The target is quinol monooxygenase: MENVVITAVLSSKPGMEESLYKVLQKVVEPSRNEEGCMTYQLHQSLDDVGTFIFYEIWKNEEAVQSHIMSEHYKAYREQAESLIETRHVYRMKMV

The starting nanobody, numbered sequentially like the target: DVQLQASGGGSVQAGGSLRLSCVASQNIYNFWYMGWYRQVPGSQRERVALINKVKTDYAGSVEGRFTISRDNAKNSIYLQMNNLKPEDSAVYYCRADGQRSYWGQGTQVTVSS

Backbone model:
């Protein structure tokens, strides 16, 4: 089994930076409590307060698939949809 | 660039059935999940059903009546809708989520009493 590293880069719509931050903060603790979660961190850019990164490490692909079907993940996606300008998610392995 | 083509909508009497199809222009193995959403005019888009490699998930209002499935060989997902009710009338949208999110243009479902 190989760990799955996720980097999600999110940019808010203009004026939605604080609202997006509040939505993103809510998903962190529930995600960290998932059995397959090894790391779950939210970062905010020092140069652009509307740019955020989730940095995540999951035990395996099944853990990632369970995460995206969780209630806290689904709630985050629904609440953030109208606040986000762009979202890019990268699934990676450690090299 | 990913295109999603939804079809299978139409008009049906209450208690009837319809099957929606969504064909992706690319291999659906690469998406993390796909699903169906619906929207009536003046309301927010509502999640109906999701499918990924390990699980399916349904809104409570449709559980037991709707079944989502995928056919990787045809790059398609389906929504079998049984025992349709007037409140199921909506435009149904297919969604695929991976590195980016993609939406189809929707297909109208109309259920009459």
């Amino acid at each position: 089994m190989e760990n799955v590293v996720i980097t999600a880069v999110l940019s808010s719509k203009p004026g939605m930076e604080e609202s997006l931050y509040k939505v993103l903060q809510k998903v962190v603790e529930p995600s960290r409590n998932e059995e397959g979660c090894m790391t779950y961190q939210l970062h905010q850019s020092l140069d652009d307060v509307g740019t955020f990164i989730f940095y995540e490490i999951w035990k395996n692909e099944e853990a990632v698939q369970s995460h995206i079907m969780s209630e806290h993940y689904k709630a985050y996606r629904e609440q953030a949809e109208s606040l986000i300008e762009t979202r890019h998610v990268y699934r990676m392995k450690m090299v | 660039d990913v295109q999603l083509q939804a079809s299978g909508g139409g008009s049906v009497q209450a208690g009837g059935s319809l099957r929606l199809s969504c064909v992706a222009s690319q291999n659906i193995y690469n998406f993390w999940y796909m699903g169906w959403y619906r929207q009536v005019p003046g309301s927010q888009r509502e999640r109906v059903a999701l499918i990924n490699k390990v699980k399916t998930d349904y809104a409570g209002s449709v559980e037991g009546r709707f079944t989502i499935s995928r056919d990787n060989a045809k790059n398609s997902i389906y929504l079998q809708m049984n025992n349709l009710k007037p409140e199921d009338s909506a435009v149904y949208y297919c969604r695929a989520d991976g590195q980016r999110s993609y939406w189809g243009q929707g297909t109208q479902v109309t259920v009459s009493s």

Nothing here rests on binding measurements; every structure and outcome is a prediction.

## Trial 1

The binder takes Y to F at position 33 (CDR1), L to F at 50 (CDR2) and R to Y at 100 (CDR3). Y33 grazes the target's I68, Y73 and R77, L50 rests against its M69 and K74, and R100 brushes its H88. Versus the starting design, our template, the variant is predicted to bind worse and is dropped. It cannot be placed reliably, so contacts offer no explanation.

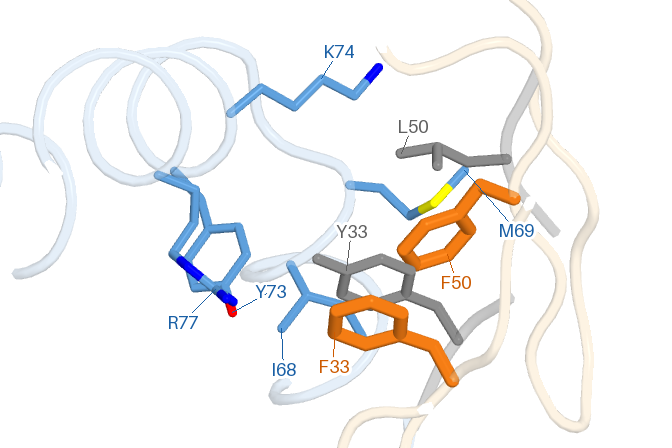
Y to F at 33 and L to F at 50, with old side chains gray, new ones orange and target residues I68, M69, Y73, K74 and R77 blue. Each close-up shows one of several predicted models, with close polar atoms joined by dashes; only those that persist from model to model count as bonds in the text.

## Trial 2

R to V at position 95 (CDR3) removes a positive charge near the target's R77. The mutation is predicted to leave binding about unchanged, and the template stays. Relieving that repulsion brings no evident gain, though the pose is uncertain.

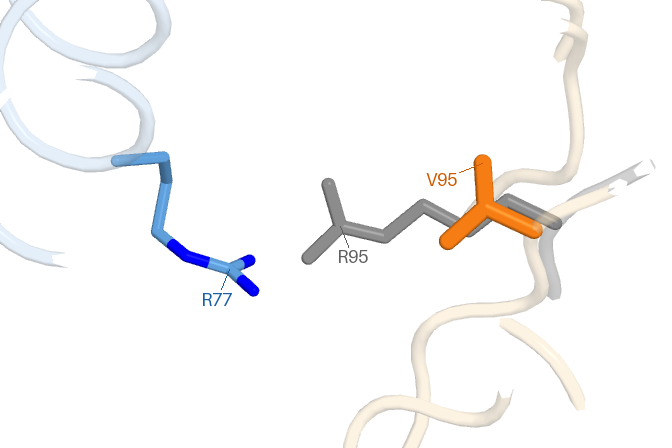
R to V at 95, with target R77.

## Trial 3

N to M at position 52 (CDR2) replaces an amide that hydrogen-bonds to the target's Q65 and touches its M69. We can expect stronger binding, and this becomes the template.

M52 lies against the target's Q65, I68 and M69, and the pose shifts. Binder Y33 now hydrogen-bonds to target Y73, and binder K55 pairs with target E62. Framework R47 leaves the target's K74 and E78 for the backbone of I68. The gain may owe more to this reseating than to methionine itself.

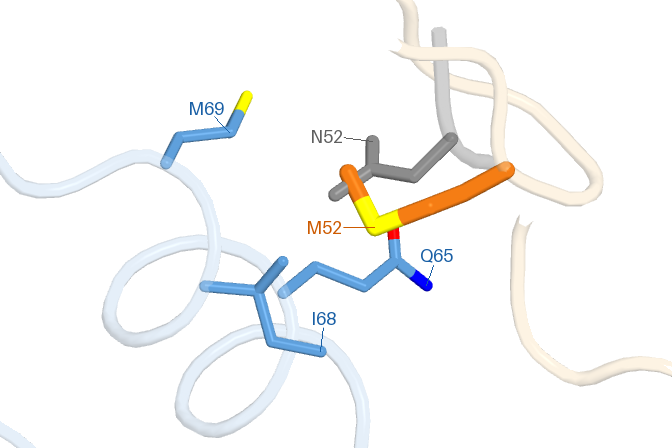
N to M at 52, with target Q65, I68 and M69.

## Trial 4

D to E at position 97 (CDR3) lengthens an acid that is salt-bridged to the target's R77. The modelled interaction is essentially preserved, and the template keeps D97. Glutamate also reaches the target's R87, but the extra pairing apparently adds little.

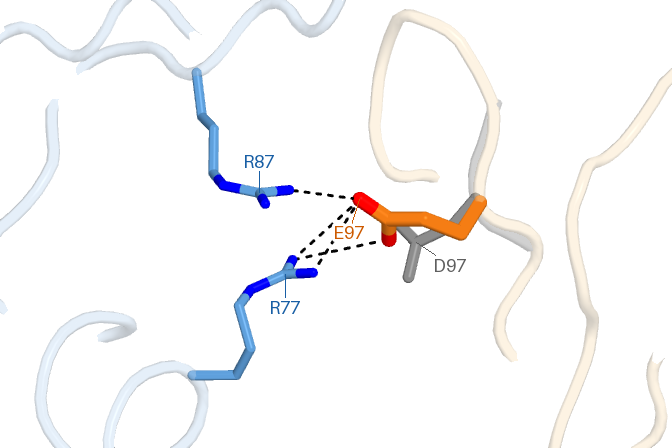
D to E at 97, with target R77 and R87.

## Trial 5

The mutations are L to F at position 50, D to Y at 97 and R to Q at 100. L50 now only skims the target's I68 and M69, D97 pairs with its R77, and R100 leans on its H88. The interface is predicted to bind far worse, so the template stands. No dependable pose emerges; losing the acid is one possible cause.

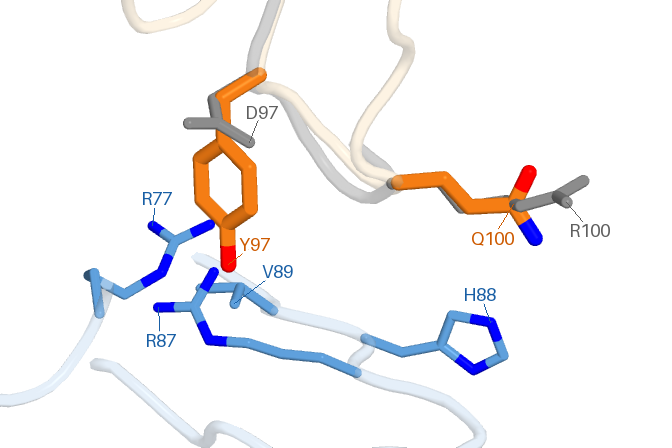
D to Y at 97 and R to Q at 100, laid onto the template's pose, with target R77, R87, H88 and V89.

## Trial 6

This trial makes W to I at position 32 (CDR1), Y to L at 33 and D to H at 97. W32 lies against the target's V89 and R91. Y33 touches its I68 and hydrogen-bonds to Y73 and R77, the latter also D97's partner. Estimated affinity is far below the template's, and the variant is discarded. Its placement is unresolved, but removing a large ring and the acid together could be costly.

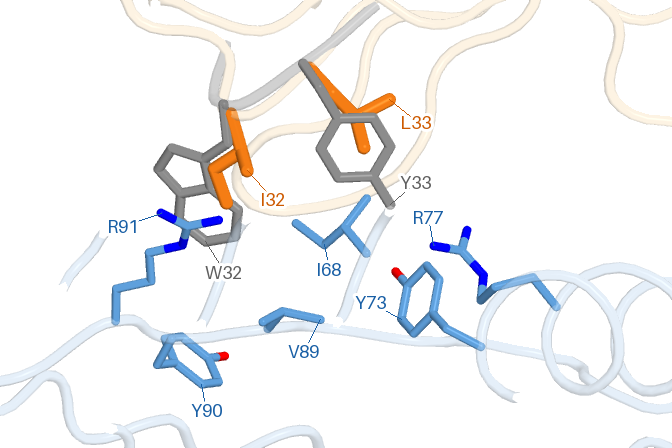
W to I at 32 and Y to L at 33, laid onto the template's pose, with target I68, Y73, R77, V89, Y90 and R91.

## Trial 7

L to T at position 50 accompanies Q to L at 99 (CDR3). L50 grazes the target's I68 and M69, while Q99 touches its Y90 and hydrogen-bonds to V89, backbone to backbone. Versus the template, the pair is predicted to bind far worse and is dropped. Leucine could in principle keep that backbone bond, and without a trustworthy pose the loss is unexplained.

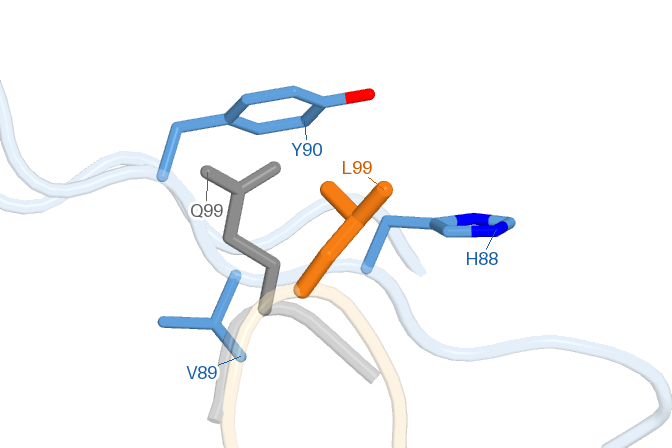
Q to L at 99, with target H88, V89 and Y90.

## Trial 8

Here we have L to P at position 50, V to D at 54 (CDR2) and S to I at 101 (CDR3). The old residues make only glancing target contacts: L50 with I68 and M69, V54 with Q65, and S101 with R77 and R87. The prediction is a much poorer binder, with no clear pose, and the template stays. Proline might distort the binder's strand, though its effect is not isolated.

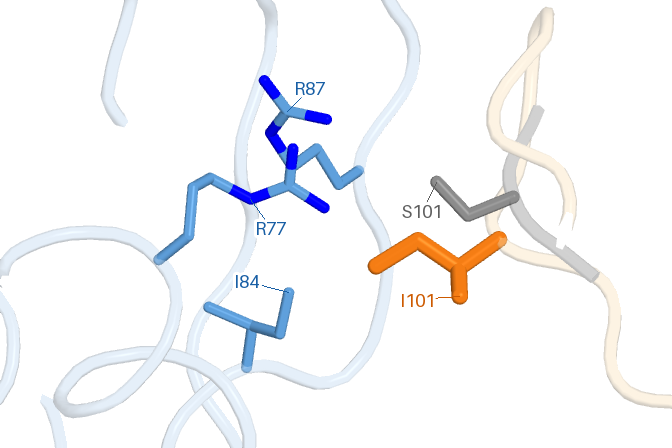
S to I at 101, with target R77, I84 and R87.

## Trial 9

V to Y at position 54 joins D to E at 97 and Q to Y at 99. On the target, V54 brushes Q65, D97 pairs with R77, and Q99 touches Y90 and bonds to the V89 backbone. There is reason to expect stronger binding, and all three mutations enter the template.

Y54 lies against the target's E62 and Q65, and E97 bridges its R77 and R87. Y99 keeps the backbone bond while both packing and hydrogen-bonding with the target's H88 and Y90. Binder W32 moves from target V89 to V4, I6 and V64, and binder Y33 loses its hydrogen bonds. Since E97 alone was neutral, the broad tyrosine rings are the likelier contributors.

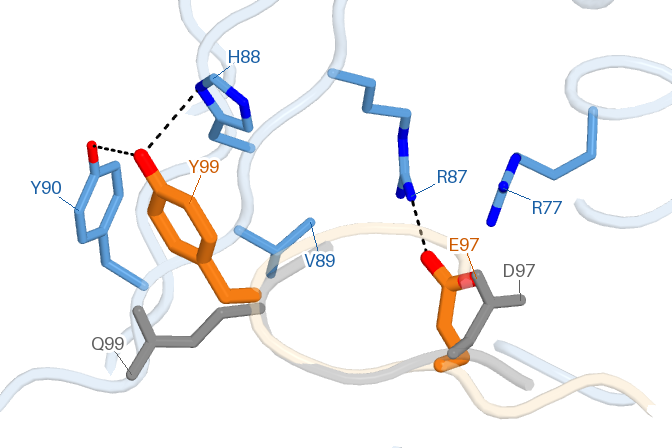
Q to Y at 99 and D to E at 97, with target R77, R87, H88, V89 and Y90.

## Trial 10

The mutations are Y to G at position 54, G to S at 98 (CDR3) and Y to D at 99. Y54 covers the target's E62 and Q65, G98 grazes its V89, and Y99 engages H88 through Y90. The modelled interaction is badly undermined, so the template is kept. The pose is uncertain, but stripping away both rings plausibly removes much of the packing.

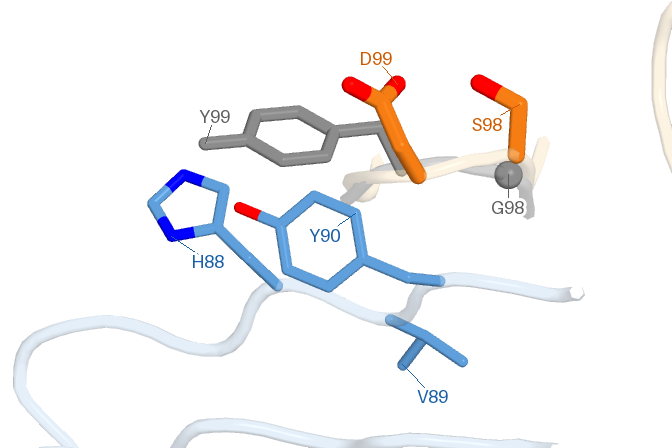
Y to D at 99 and G to S at 98, with target H88, V89 and Y90.

## Trial 11

This variant carries Y to R at position 33, R to A at 95 and S to N at 101. Y33 rests on the target's I68, R95 sits near its R77, and S101 hydrogen-bonds to that arginine. The interface is computed to bind far worse, and nothing carries forward. No pose is convincing, though an arginine at 33 might be repelled by the target's R77.

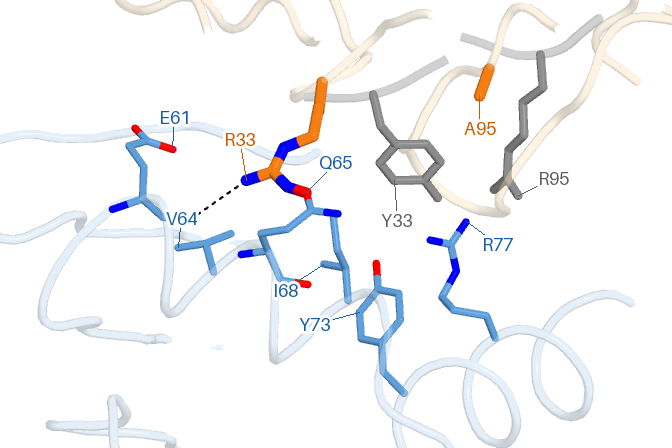
Y to R at 33 and R to A at 95, with target E61, V64, Q65, I68, Y73 and R77.

## Trial 12

Y to N at position 99 alone removes the ring lying against the target's H88 and Y90. Estimated affinity falls far below the template's, and Y99 stays. The variant has no reliable placement, but this single change suggests that a short amide cannot replace the ring's packing against those aromatic side chains.

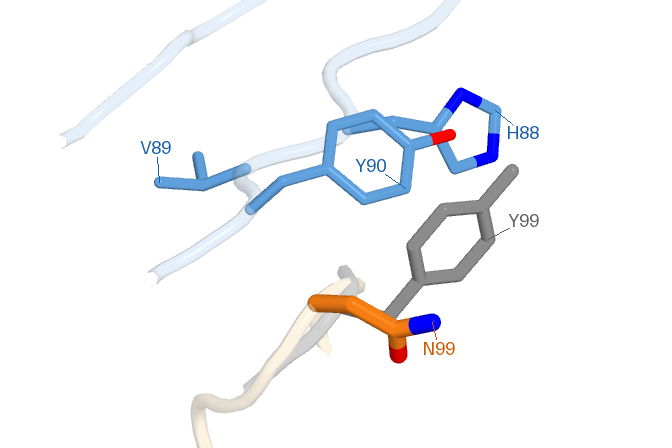
Y to N at 99, with target H88, V89 and Y90.

## Trial 13

M to W at position 52 enlarges a side chain touching the target's Q65, I68 and M69. Versus the template, it is predicted to bind far worse and is rejected. W52 hydrogen-bonds to the target's E61 and contacts V64, Q65 and I68, but binder Y54 loses its hold on target E62 and Q65. The bulky indole probably makes its contacts at its neighbor's expense.

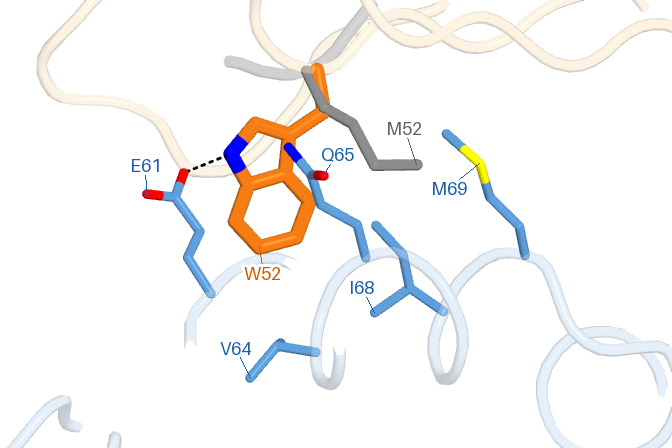
M to W at 52, with target E61, V64, Q65, I68 and M69.

## Trial 14

D to R at position 57 (CDR2) comes with E to I at 97 and G to D at 98. On the target, D57 touches M69 and pairs with K74, E97 pairs with R77 and R87, and G98 skims V89. These mutations are predicted to leave a much poorer binder, and the template stands. The pose is undetermined, but losing acids opposite basic target residues, and reversing one charge, is a plausible cause.

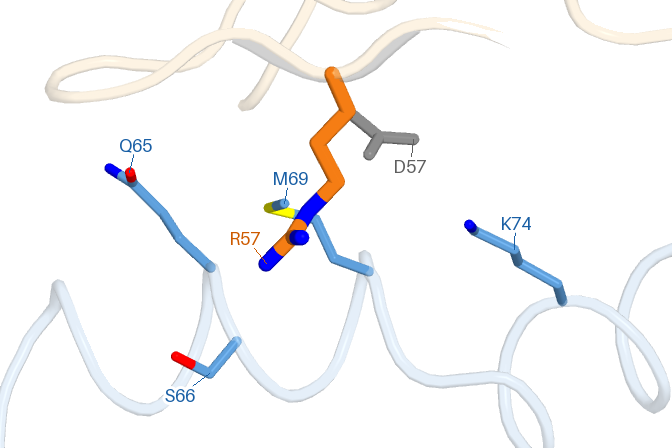
D to R at 57, laid onto the template's pose, with target Q65, S66, M69 and K74.

## Trial 15

Y to V at position 54 is paired with R to Y at 95. Y54 lies against the target's E62 and Q65, and R95 is near its R77. We can expect weaker binding, so neither is kept. Y95 hydrogen-bonds to target R77, but V54 only brushes target Q65, and binder W32 swings from the target's V4, I6 and V64 to V89 and Y90. This partly reverses trial 9, hinting that Y54 helps seat W32.

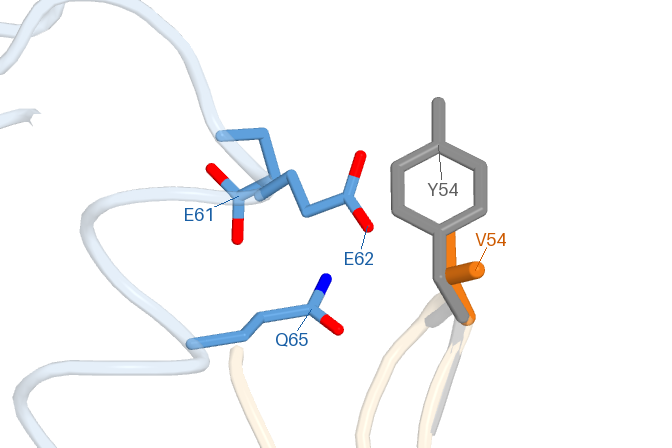
Y to V at 54, with target E61, E62 and Q65.

## Trial 16

M to G at position 52 deletes the side chain touching the target's Q65, I68 and M69. The modelled interaction is strengthened, and G52 joins the template.

Glycine itself makes little contact, but the binder's W32 gains a backbone hydrogen bond with target Q65, L50 settles onto target M69, and Y54 reaches target E61. Some contacts go, including binder Y99's hydrogen bond to target H88. Taken with the tryptophan result, this suggests that room at 52 lets neighboring residues fit the target's helix.

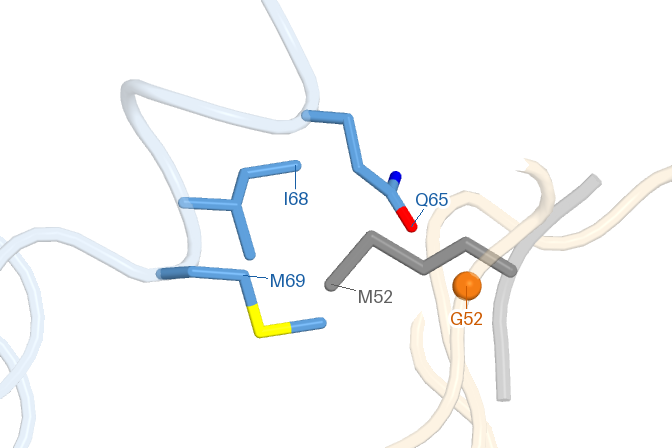
M to G at 52, with target Q65, I68 and M69.

## Trial 17

The mutations are L to M at position 50, K to T at 55 (CDR2) and E to L at 97. L50 touches the target's M69, K55 lies along its Q65, S66 and M69, and E97 pairs with its R77 and R87. The interface is predicted to bind far worse, and the template stays. With no credible pose, the lost acid is again only a suspect.

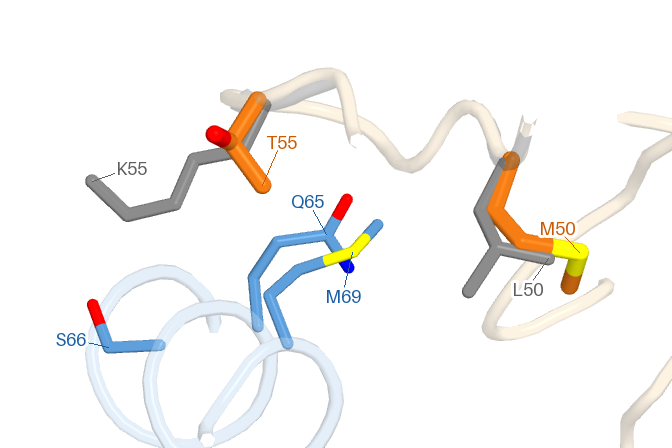
K to T at 55 and L to M at 50, laid onto the template's pose, with target Q65, S66 and M69.

## Trial 18

Y to S at position 33 accompanies K to A at 55. Y33 rests on the target's I68, and K55 on its Q65, S66 and M69. Estimated affinity is higher than the template's, and both are kept.

S33 and A55 make only light contact. Elsewhere, binder L50 gains target K74, binder K53 gains target Q65, and binder R95 pairs with target E81, while binder E97 lets go of target R87. Trimming probably lets other residues seat better, though neither mutation can be credited separately.

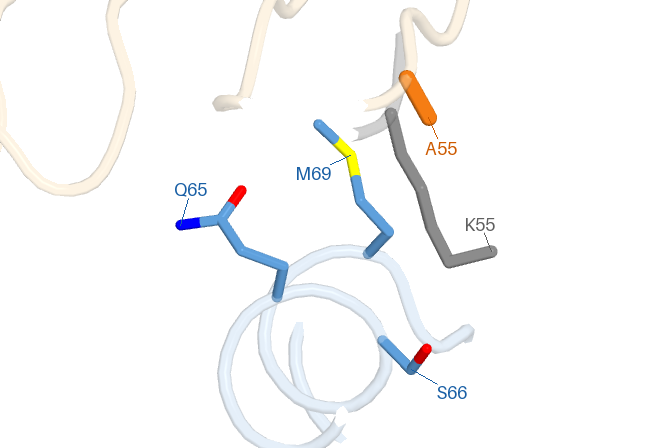
K to A at 55, with target Q65, S66 and M69.

## What the target wants

The trial 18 design is the best overall: DVQLQASGGGSVQAGGSLRLSCVASQNIYNFWSMGWYRQVPGSQRERVALIGKYATDYAGSVEGRFTISRDNAKNSIYLQMNNLKPEDSAVYYCRAEGYRSYWGQGTQVTVSS

It has a confidently modelled interface and is predicted to bind far better than the start, through S33, G52, Y54, A55, E97 and Y99.

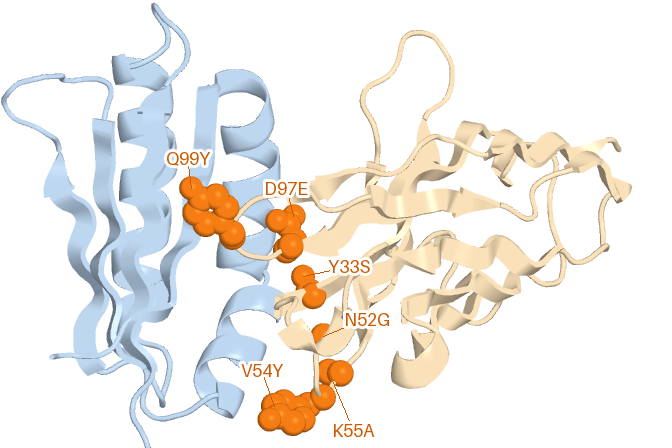
The final complex, target pale blue and binder pale orange, with side chains that differ from the start as orange spheres.

The predictions favor aromatic residues at three binder positions. Y99, the best supported, lies against the target's H88 and Y90 and bonds to the V89 backbone. Y54 covers the target's E61, E62 and Q65, and W32 meets its I6, V64 and R91. Beside them, small residues are favored: glycine at 52 and, tested together, serine at 33 and alanine at 55. Leucine at 50 suits the target's M69 and K74, although it was only ever replaced in combination.

The favored charges complement the target: binder D57 with target K74, an acid at 97 with target R77, and binder R47, K53 and R95 with target E78, E61 and E81, respectively. The predictions argue most directly against tryptophan at 52 and asparagine at 99. More tentatively, they argue against giving up L50, Y54 or the acids at 57 and 97.